Interviewer: How does a nanobody grip a largely helical surface where greasy side chains sit among polar and charged ones? That is the problem posed by this bacterial DUF5659 domain-containing protein.

The target sequence: MERAKEFTTSDLYLTSAISILLKIKPDFIVKNNRTLFVFQVSNDLYQAMSDFNSGVAINAYDFSQMIKRMRSEMITRRDMKNNNGRH

The starting nanobody: QVQLVESGGGLVQPGGRLRLSCAASGFDLSKAAIQWYRQSPGTERELVAAIVIAYGFIDYGDSVKGRFTISRDNAKTTVYLEMNSLKPEDTATYYCSALALKKAYWGRGTQVTVSS

This is the structural model for those sequences.
């Protein structure tokens, strides 16, 4: 039965919150010239998604820095794909 | 006060179908992750289905994928589990769980028995 299931999202804020709450990093994939964030499905993931949507407290500085990091990764990953295939 | 009440269990023949309901009160269903678990005597609880309503994410355990469907009705604060093509191995107590704000809430469970 057991295979890894994945949750994929383009939501920068959700991704940043999950990363902080679970102390993990997403994987990245590029589709249709957009970077998507990928997490392994788990009960902890369900909890983090629900906690964020329900207004759980997150350190404001940590959140702002995580958003900056994830945006940078998003751009870098997309640009790497474009360099490999377009120019 | 958060409360979850399951209903709709019963005795059914193999190949039959049932619809379970999880009536929720005391929280905003649209903000939570709702899960169905099941447990047979002598086994660990098994995730059957989950829905994270705000993000439209639905997941199923491999043993029920294609046979069971999770859905919701926010107007009635209810999450459903439609169970089709039931097998004897689906016999279990089914529990509804809600995840919100670092807590998990559980219902009391409803018994489903699939027997010829």
């Amino acid at each position: 039965m057991e295979r890894a299931k994945e949750f994929t999202t383009s939501d920068l804020y959700l991704t940043s919150a999950i990363s902080i709450l679970l102390k993990i990093k997403p994987d990245f994939i590029v589709k249709n010239n957009r970077t998507l964030f990928v997490f392994q499905v788990s009960n902890d993931l369900y909890q983090a998604m629900s906690d964020f949507n329900s207004g759980v407290a997150i350190n404001a500085y940590d959140f702002s820095q995580m958003i900056k990091r994830m945006r940078s990764e998003m751009i870098t990953r997309r640009d790497m794909k474009n360099n490999n295939g377009r120019h | 006060q958060v409360q979850l009440v399951e209903s709709g269990g019963g005795l059914v023949q193999p190949g039959g179908r049932l619809r379970l309901s999880c009536a929720a009160s005391g929280f905003d269903l649209s903000k939570a992750a709702i899960q169905w678990y099941r447990q047979s005597p002598g086994t660990e609880r098994e995730l059957v289905a989950a829905i994270v309503i705000a993000y439209g994410f639905i997941d199923y355990g491999d043993s029920v994928k294609g046979r069971f469907t999770i859905s919701r009705d926010n107007a009635k604060t209810t999450v459903y589990l439609e169970m089709n093509s039931l097998k004897p191995e689906d016999t279990a107590t089914y529990y509804c769980s809600a995840l919100a704000l670092k807590k998990a809430y559980w219902g009391r469970g409803t018994q489903v028995t699939v027997s010829s």

Designer: It starts with CDR1 beside polar helix residues, CDR2 over a hydrophobic patch, and CDR3 hydrogen bonding through its backbone. All structures and binding effects here are computed estimates, untested by experiment. Numbering is sequential along each chain, without an antibody scheme.

Interviewer: In the binder, are methionine in place of Phe57 and isoleucine in place of Leu101 bad news?

Designer: No, predicted binding holds steady. Met57 covers the same target patch as the ring and adds Met49, while Ile101 trades a backbone bond to target Asp51 for contact with Val56. The starting sequence remains our working design.

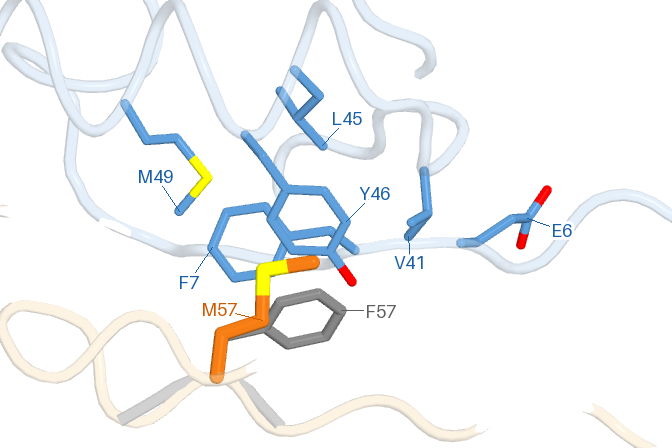
Methionine (orange) in place of Phe57 (gray), with target Phe7, Val41, Tyr46 and Met49 in blue. Throughout, dashed lines are the polar contacts of just the one model drawn; the discussion ignores those that don't recur across predictions.

Interviewer: Will methionine in place of Gln35 and alanine in place of Val52 engage the target more strongly?

Designer: No, less strongly, the prediction says, and no reliable pose emerges. Methionine cannot reproduce glutamine's hydrogen bond to target Asn43, and alanine offers target Tyr46 and Met49 less surface, so either could be responsible.

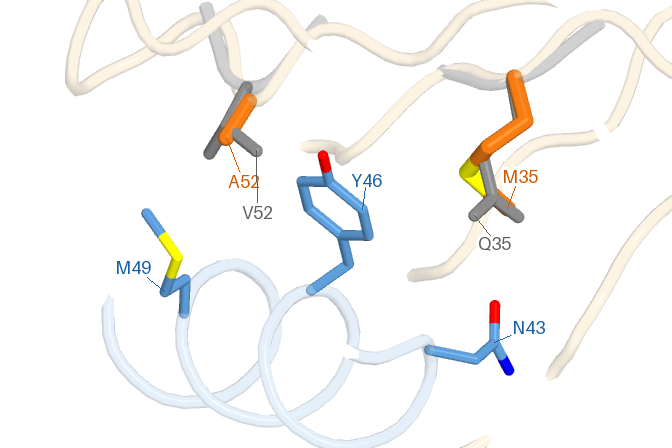
Alanine at 52 and methionine at 35, with target Asn43, Tyr46 and Met49.

Interviewer: Pick the word for binding with threonine in place of Lys31: stronger or weaker?

Designer: Neither; it is modelled as about equal. This CDR1 position keeps its hydrogen bond to target Ser54, which comes from the backbone and so probably doesn't need lysine.

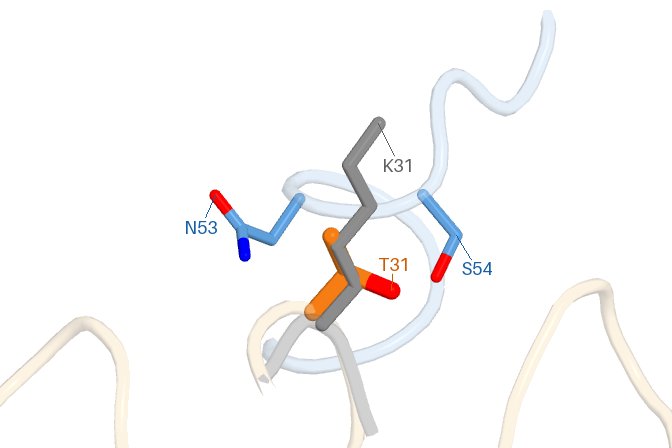
Threonine in place of Lys31, with target Asn53 and Ser54.

Interviewer: Do glycine in place of Val52 and phenylalanine in place of Leu99 spell trouble?

Designer: Yes, predicted binding suffers badly, and the pose is uncertain. Both original residues rest against target Tyr46. Glycine may leave a gap there, while phenylalanine may crowd it.

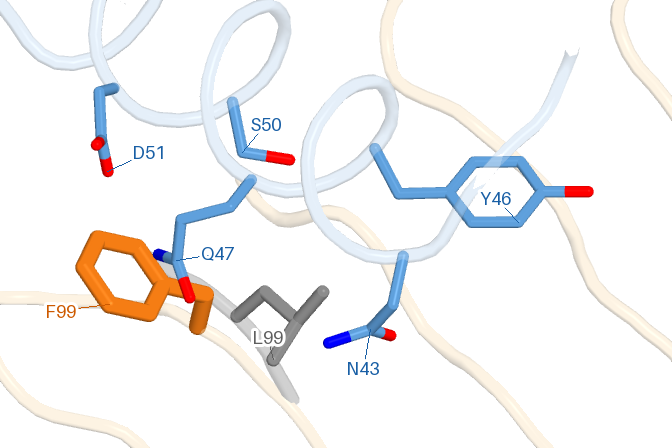
Phenylalanine in place of Leu99, laid onto the earlier design's pose, with target Tyr46, Gln47 and Ser50.

Interviewer: Will proline in place of Val52 and tyrosine in place of Leu101 tighten the grip?

Designer: No, the computed grip is far looser, with no dependable pose. Proline could distort CDR2 where valine meets target Tyr46 and Met49, but its effect can't be separated from the tyrosine's.

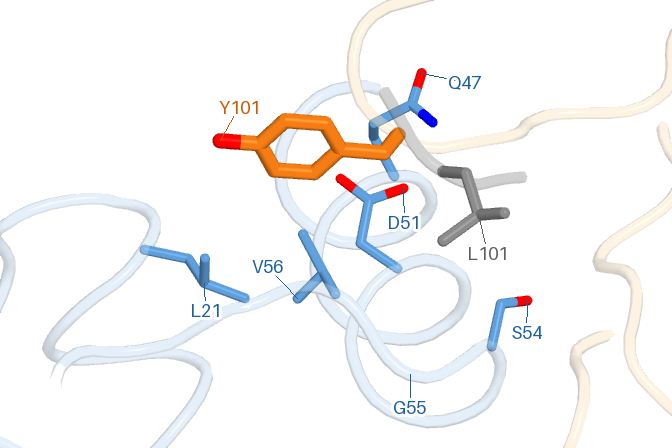
Tyrosine in place of Leu101, laid onto the earlier design's pose, with target Asp51, Ser54 and Val56.

Interviewer: Stronger or weaker with isoleucine in place of Leu101 and leucine in place of Lys103?

Designer: About equal, by prediction. These CDR3 positions lose their backbone bonds to target Asp51 and Gln47, but binder Ala100 picks up one to that glutamine, perhaps compensating.

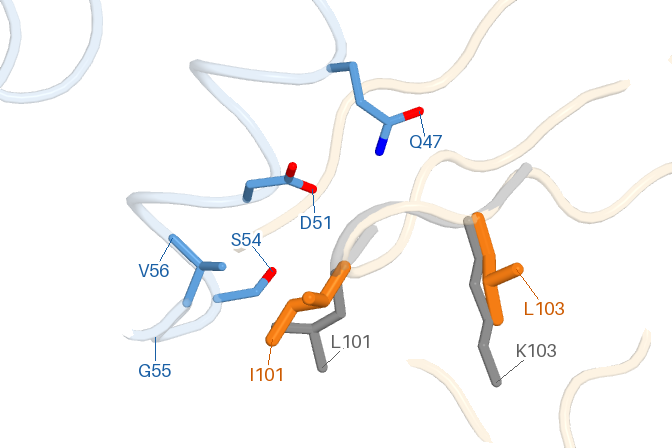
Isoleucine at 101 and leucine at 103, with target Gln47, Asp51, Ser54 and Val56.

Interviewer: Does binding suffer with glutamine in place of Ser30 and asparagine in place of Ala100?

Designer: No, the expected effect is neutral. Formerly glancing contacts become hydrogen bonds, from Gln30's backbone to target Asn53 and from Asn100 to target Ser54. Such bonds may merely replace ones made with water.

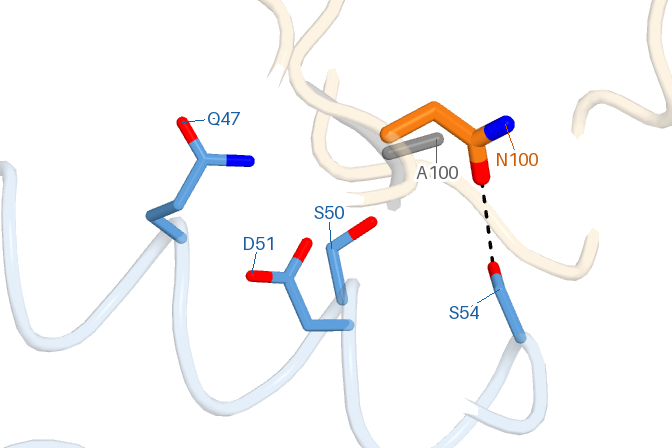
Asparagine in place of Ala100, with target Gln47, Ser50, Asp51 and Ser54.

Interviewer: Will phenylalanine in place of Tyr55 and arginine in place of Leu99 strengthen engagement?

Designer: No, modelled engagement weakens, and the pose is unresolved. Tyr55 loses its hydroxyl at the patch around target Leu14, while a charge replaces leucine beside target Tyr46. Either might cost something.

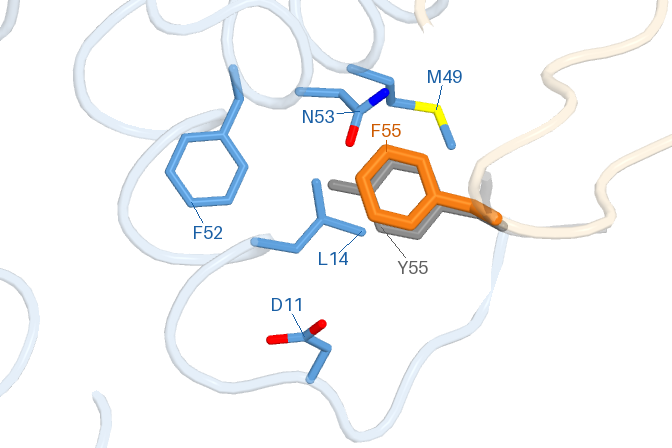
Phenylalanine in place of Tyr55, with target Leu14, Met49 and Asn53.

Interviewer: Which word fits glutamate in place of Tyr55 with phenylalanine in place of Ala100: stronger or weaker?

Designer: Stronger, by a large predicted margin, and this becomes the working design. Glu55 still leans on target Leu14 and adds a hydrogen bond to Asn53, despite the like charge of target Asp11 nearby. Phe100 lies against target Ser54, which alanine only grazes, and binder Leu101's backbone now bonds to that serine as Lys31's lets go. Neither swap can claim the gain alone.

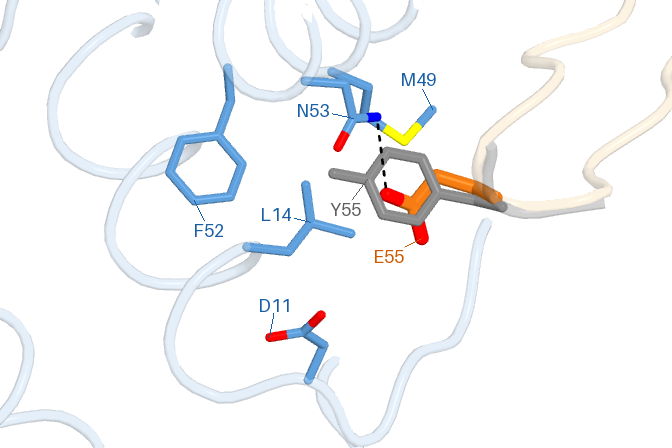
Glutamate in place of Tyr55, with target Asp11, Leu14 and Asn53.

Interviewer: Real talk, are aspartate in place of Gln35 and threonine in place of Leu99 bad news?

Designer: Yes, computed binding falls sharply, leaving no trustworthy pose. Both side chains get shorter, so aspartate may miss target Asn43 and threonine may cover target Tyr46 poorly.

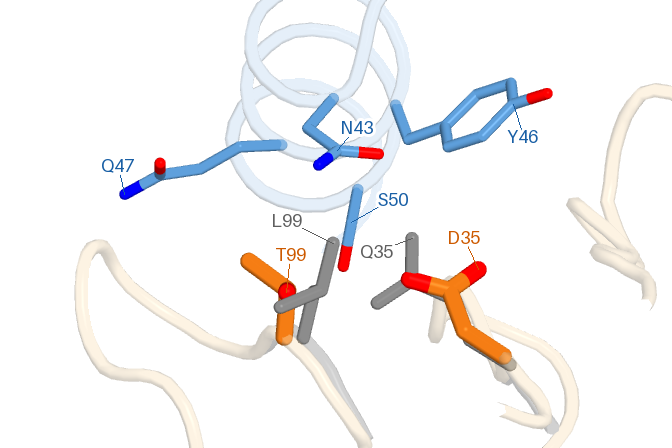
Threonine at 99 and aspartate at 35, with target Asn43, Tyr46 and Gln47.

Interviewer: Will glycine in place of Ala50 let the binder hold on more strongly?

Designer: Yes, more strongly in the prediction, so the swap is kept. Removing this CDR2 methyl nearly ends its contact with target Tyr46. Binder Gln35 now presses against that ring, while binder Asp59 loses its hydrogen bond to it. The extra room may let the ring settle better.

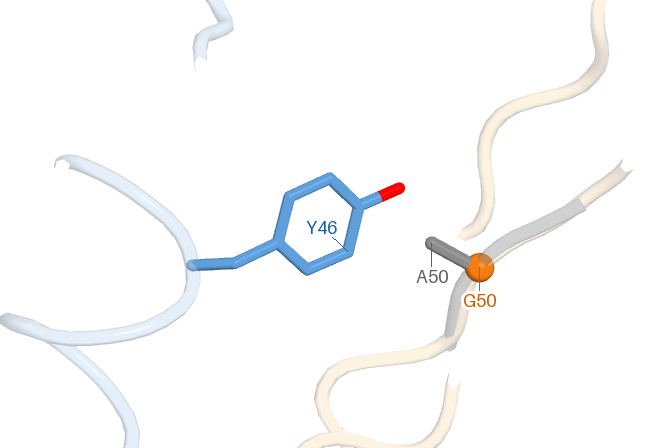
Glycine in place of Ala50, with target Tyr46.

Interviewer: Histidine in place of Phe100: stronger or weaker?

Designer: Weaker, as modelled. Histidine only skims target Ser54, and binder Leu101 loses its backbone bond there. The larger, less polar phenyl ring seems to seat the loop better.

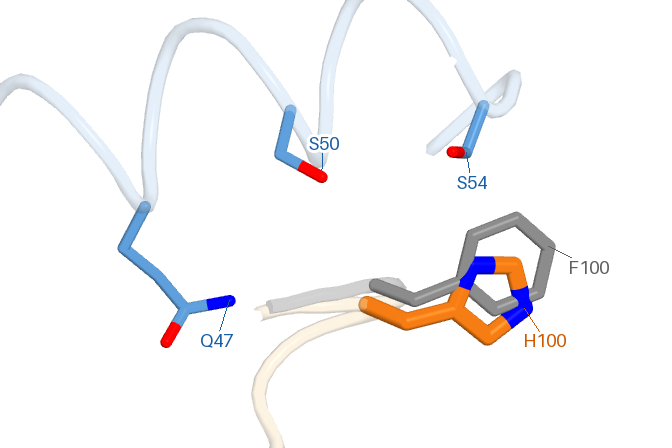
Histidine in place of Phe100, with target Gln47, Ser50 and Ser54.

Interviewer: Is there harm in asparagine in place of Asp59 with isoleucine in place of Leu101?

Designer: Yes, a large predicted loss. Neutral Asn59 gives up the salt bridge to target Lys5, and Ile101 loses its backbone bond and packing at target Ser54. Earlier variants tolerate that isoleucine, which points toward the salt bridge, though CDR3 has since changed.

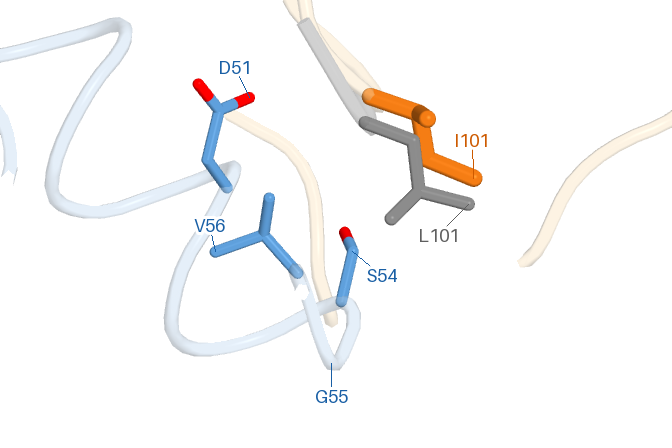
Isoleucine in place of Leu101, with target Asp51, Ser54 and Val56.

Interviewer: Will tyrosine in place of Val52 and glutamine in place of Ile58 give a firmer hold?

Designer: No, a far weaker one is expected. Tyr52 keeps valine's partners and reaches target Asn53, while Gln58 hardly meets the target. New hydrogen bonds form, but binder Gln35 comes off target Tyr46 and binder Ala33 loses its bond to target Ser50. The bulky ring may displace its neighbors.

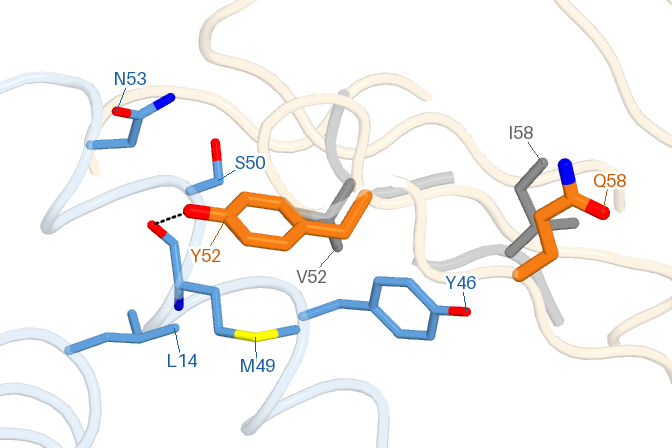
Tyrosine at 52 and glutamine at 58, with target Tyr46, Met49 and Asn53.

Interviewer: Take your pick for tyrosine in place of Leu101 and arginine in place of Lys102: stronger or weaker?

Designer: Stronger, by prediction, and both join the working design. Tyr101 keeps the backbone bond to target Ser54 and spreads onto the adjoining loop at Gly55 and Val56, where a flat ring plausibly fits well. Arg102 preserves lysine's contacts with target Asp51 and Val56. In hindsight, proline looks the likelier culprit in the earlier Tyr101 variant.

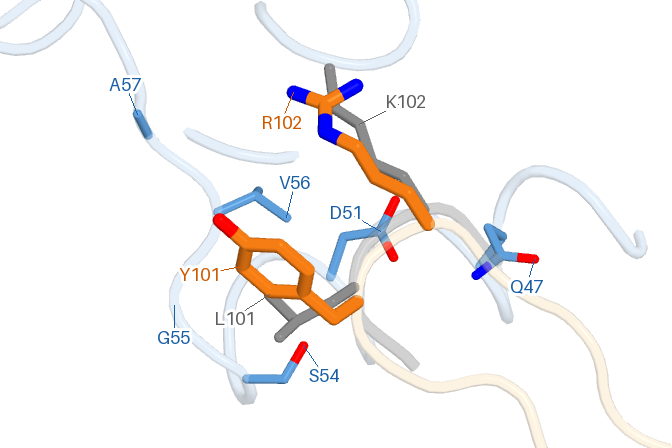
Tyrosine at 101 and arginine at 102, with target Asp51, Ser54, Gly55 and Val56.

Interviewer: Is methionine in place of Tyr101 bad news for binding?

Designer: Yes, modelled binding drops. The backbone bond to target Ser54 survives, but contact with Gly55 and Val56 goes. This lone swap suggests that the ring's reach matters.

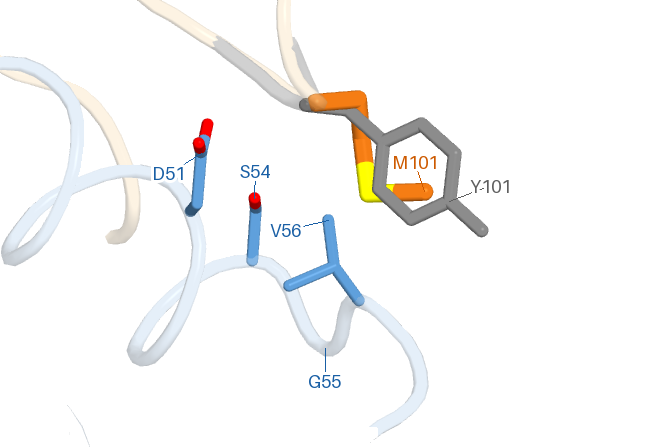
Methionine in place of Tyr101, with target Ser54, Gly55 and Val56.

Interviewer: Will valine in place of Ala33 and arginine in place of Lys103 engage the target more strongly?

Designer: No, less strongly, as computed. Val33 adds contact with target Ser50, but Arg103 loses the backbone bond to target Gln47. Binder Gln35 also leaves target Tyr46, and binder Glu55 stops bonding to target Asn53, perhaps because added bulk shifts the fit.

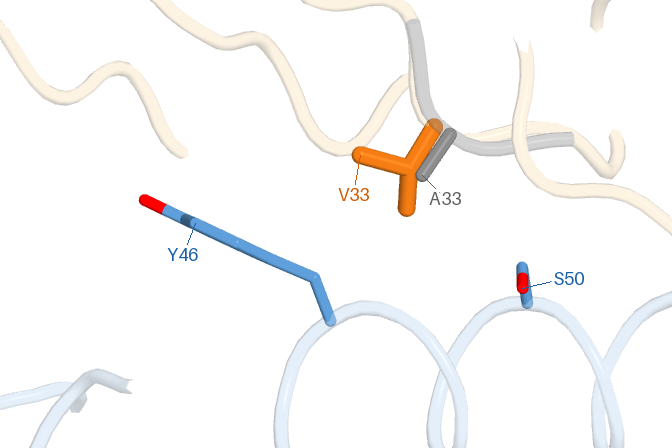
Valine in place of Ala33, with target Tyr46 and Ser50.

Interviewer: Stronger or weaker for alanine in place of Val52 with arginine in place of Leu99?

Designer: Much weaker in the prediction, without a credible pose. Both original residues lie against target Tyr46, so shrinking one and charging the other probably spoils that ring's hydrophobic surroundings.

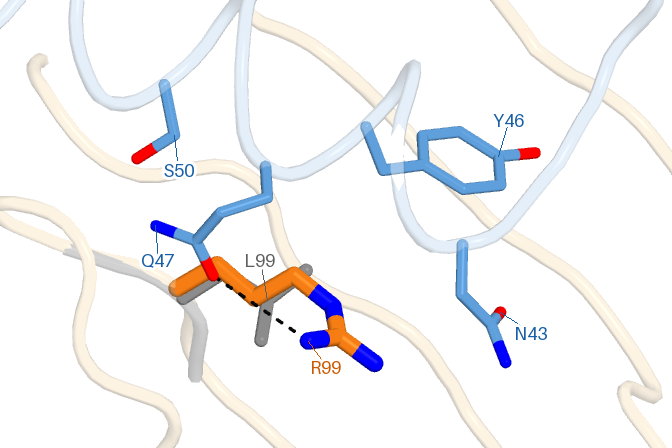
Arginine in place of Leu99, with target Tyr46, Gln47 and Ser50.

Interviewer: Do tyrosine in place of Lys31 and threonine in place of Ala32 hurt?

Designer: Yes, predicted binding declines. Tyr31 retains contact with target Asn53 and Ser54 and adds a backbone bond to Ser50, which binder position 32 still only brushes. The contacts don't explain this loss.

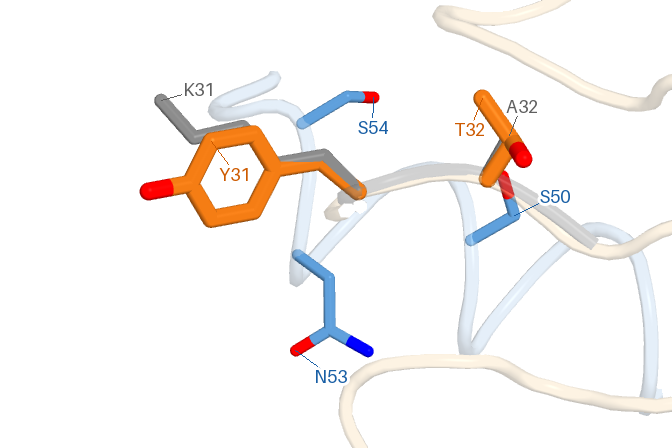
Tyrosine at 31 and threonine at 32, with target Ser50, Asn53 and Ser54.

Interviewer: Which design comes out best overall?

Designer: The one carrying Gly50, Glu55, Phe100, Tyr101 and Arg102. It is predicted to bind far better than the start, with a confidently modelled interface.

Its sequence: QVQLVESGGGLVQPGGRLRLSCAASGFDLSKAAIQWYRQSPGTERELVAGIVIAEGFIDYGDSVKGRFTISRDNAKTTVYLEMNSLKPEDTATYYCSALFYRKAYWGRGTQVTVSS

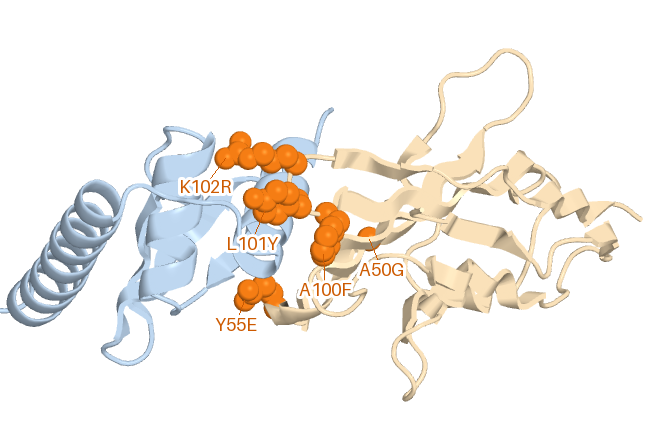
The final complex, with the target pale blue, the binder pale orange and side chains that differ from the start as orange spheres.

Interviewer: So what does this target want from a binder?

Designer: The predictions favor a close, uncrowded fit around target Tyr46. The binder supplies hydrophobic Val52, Phe57 and Leu99, stays small at Ala33 and Gly50, and uses Gln35 to bond to target Asn43. Every variant altering Val52 or Leu99 fares worse, though none changes either alone.

Around target Ser54 and the following loop, they favor the broad rings of binder Phe100 and Tyr101 over histidine and methionine respectively, with the CDR3 backbone bonding along the helix. The preferred design also pairs binder Glu55 with target Asn53, and acidic binder Asp59 and Asp62 with target Lys5.

They argue against neutralizing Asp59, adding bulk or charge beside target Tyr46, and chasing extra hydrogen bonds at the expense of existing packing.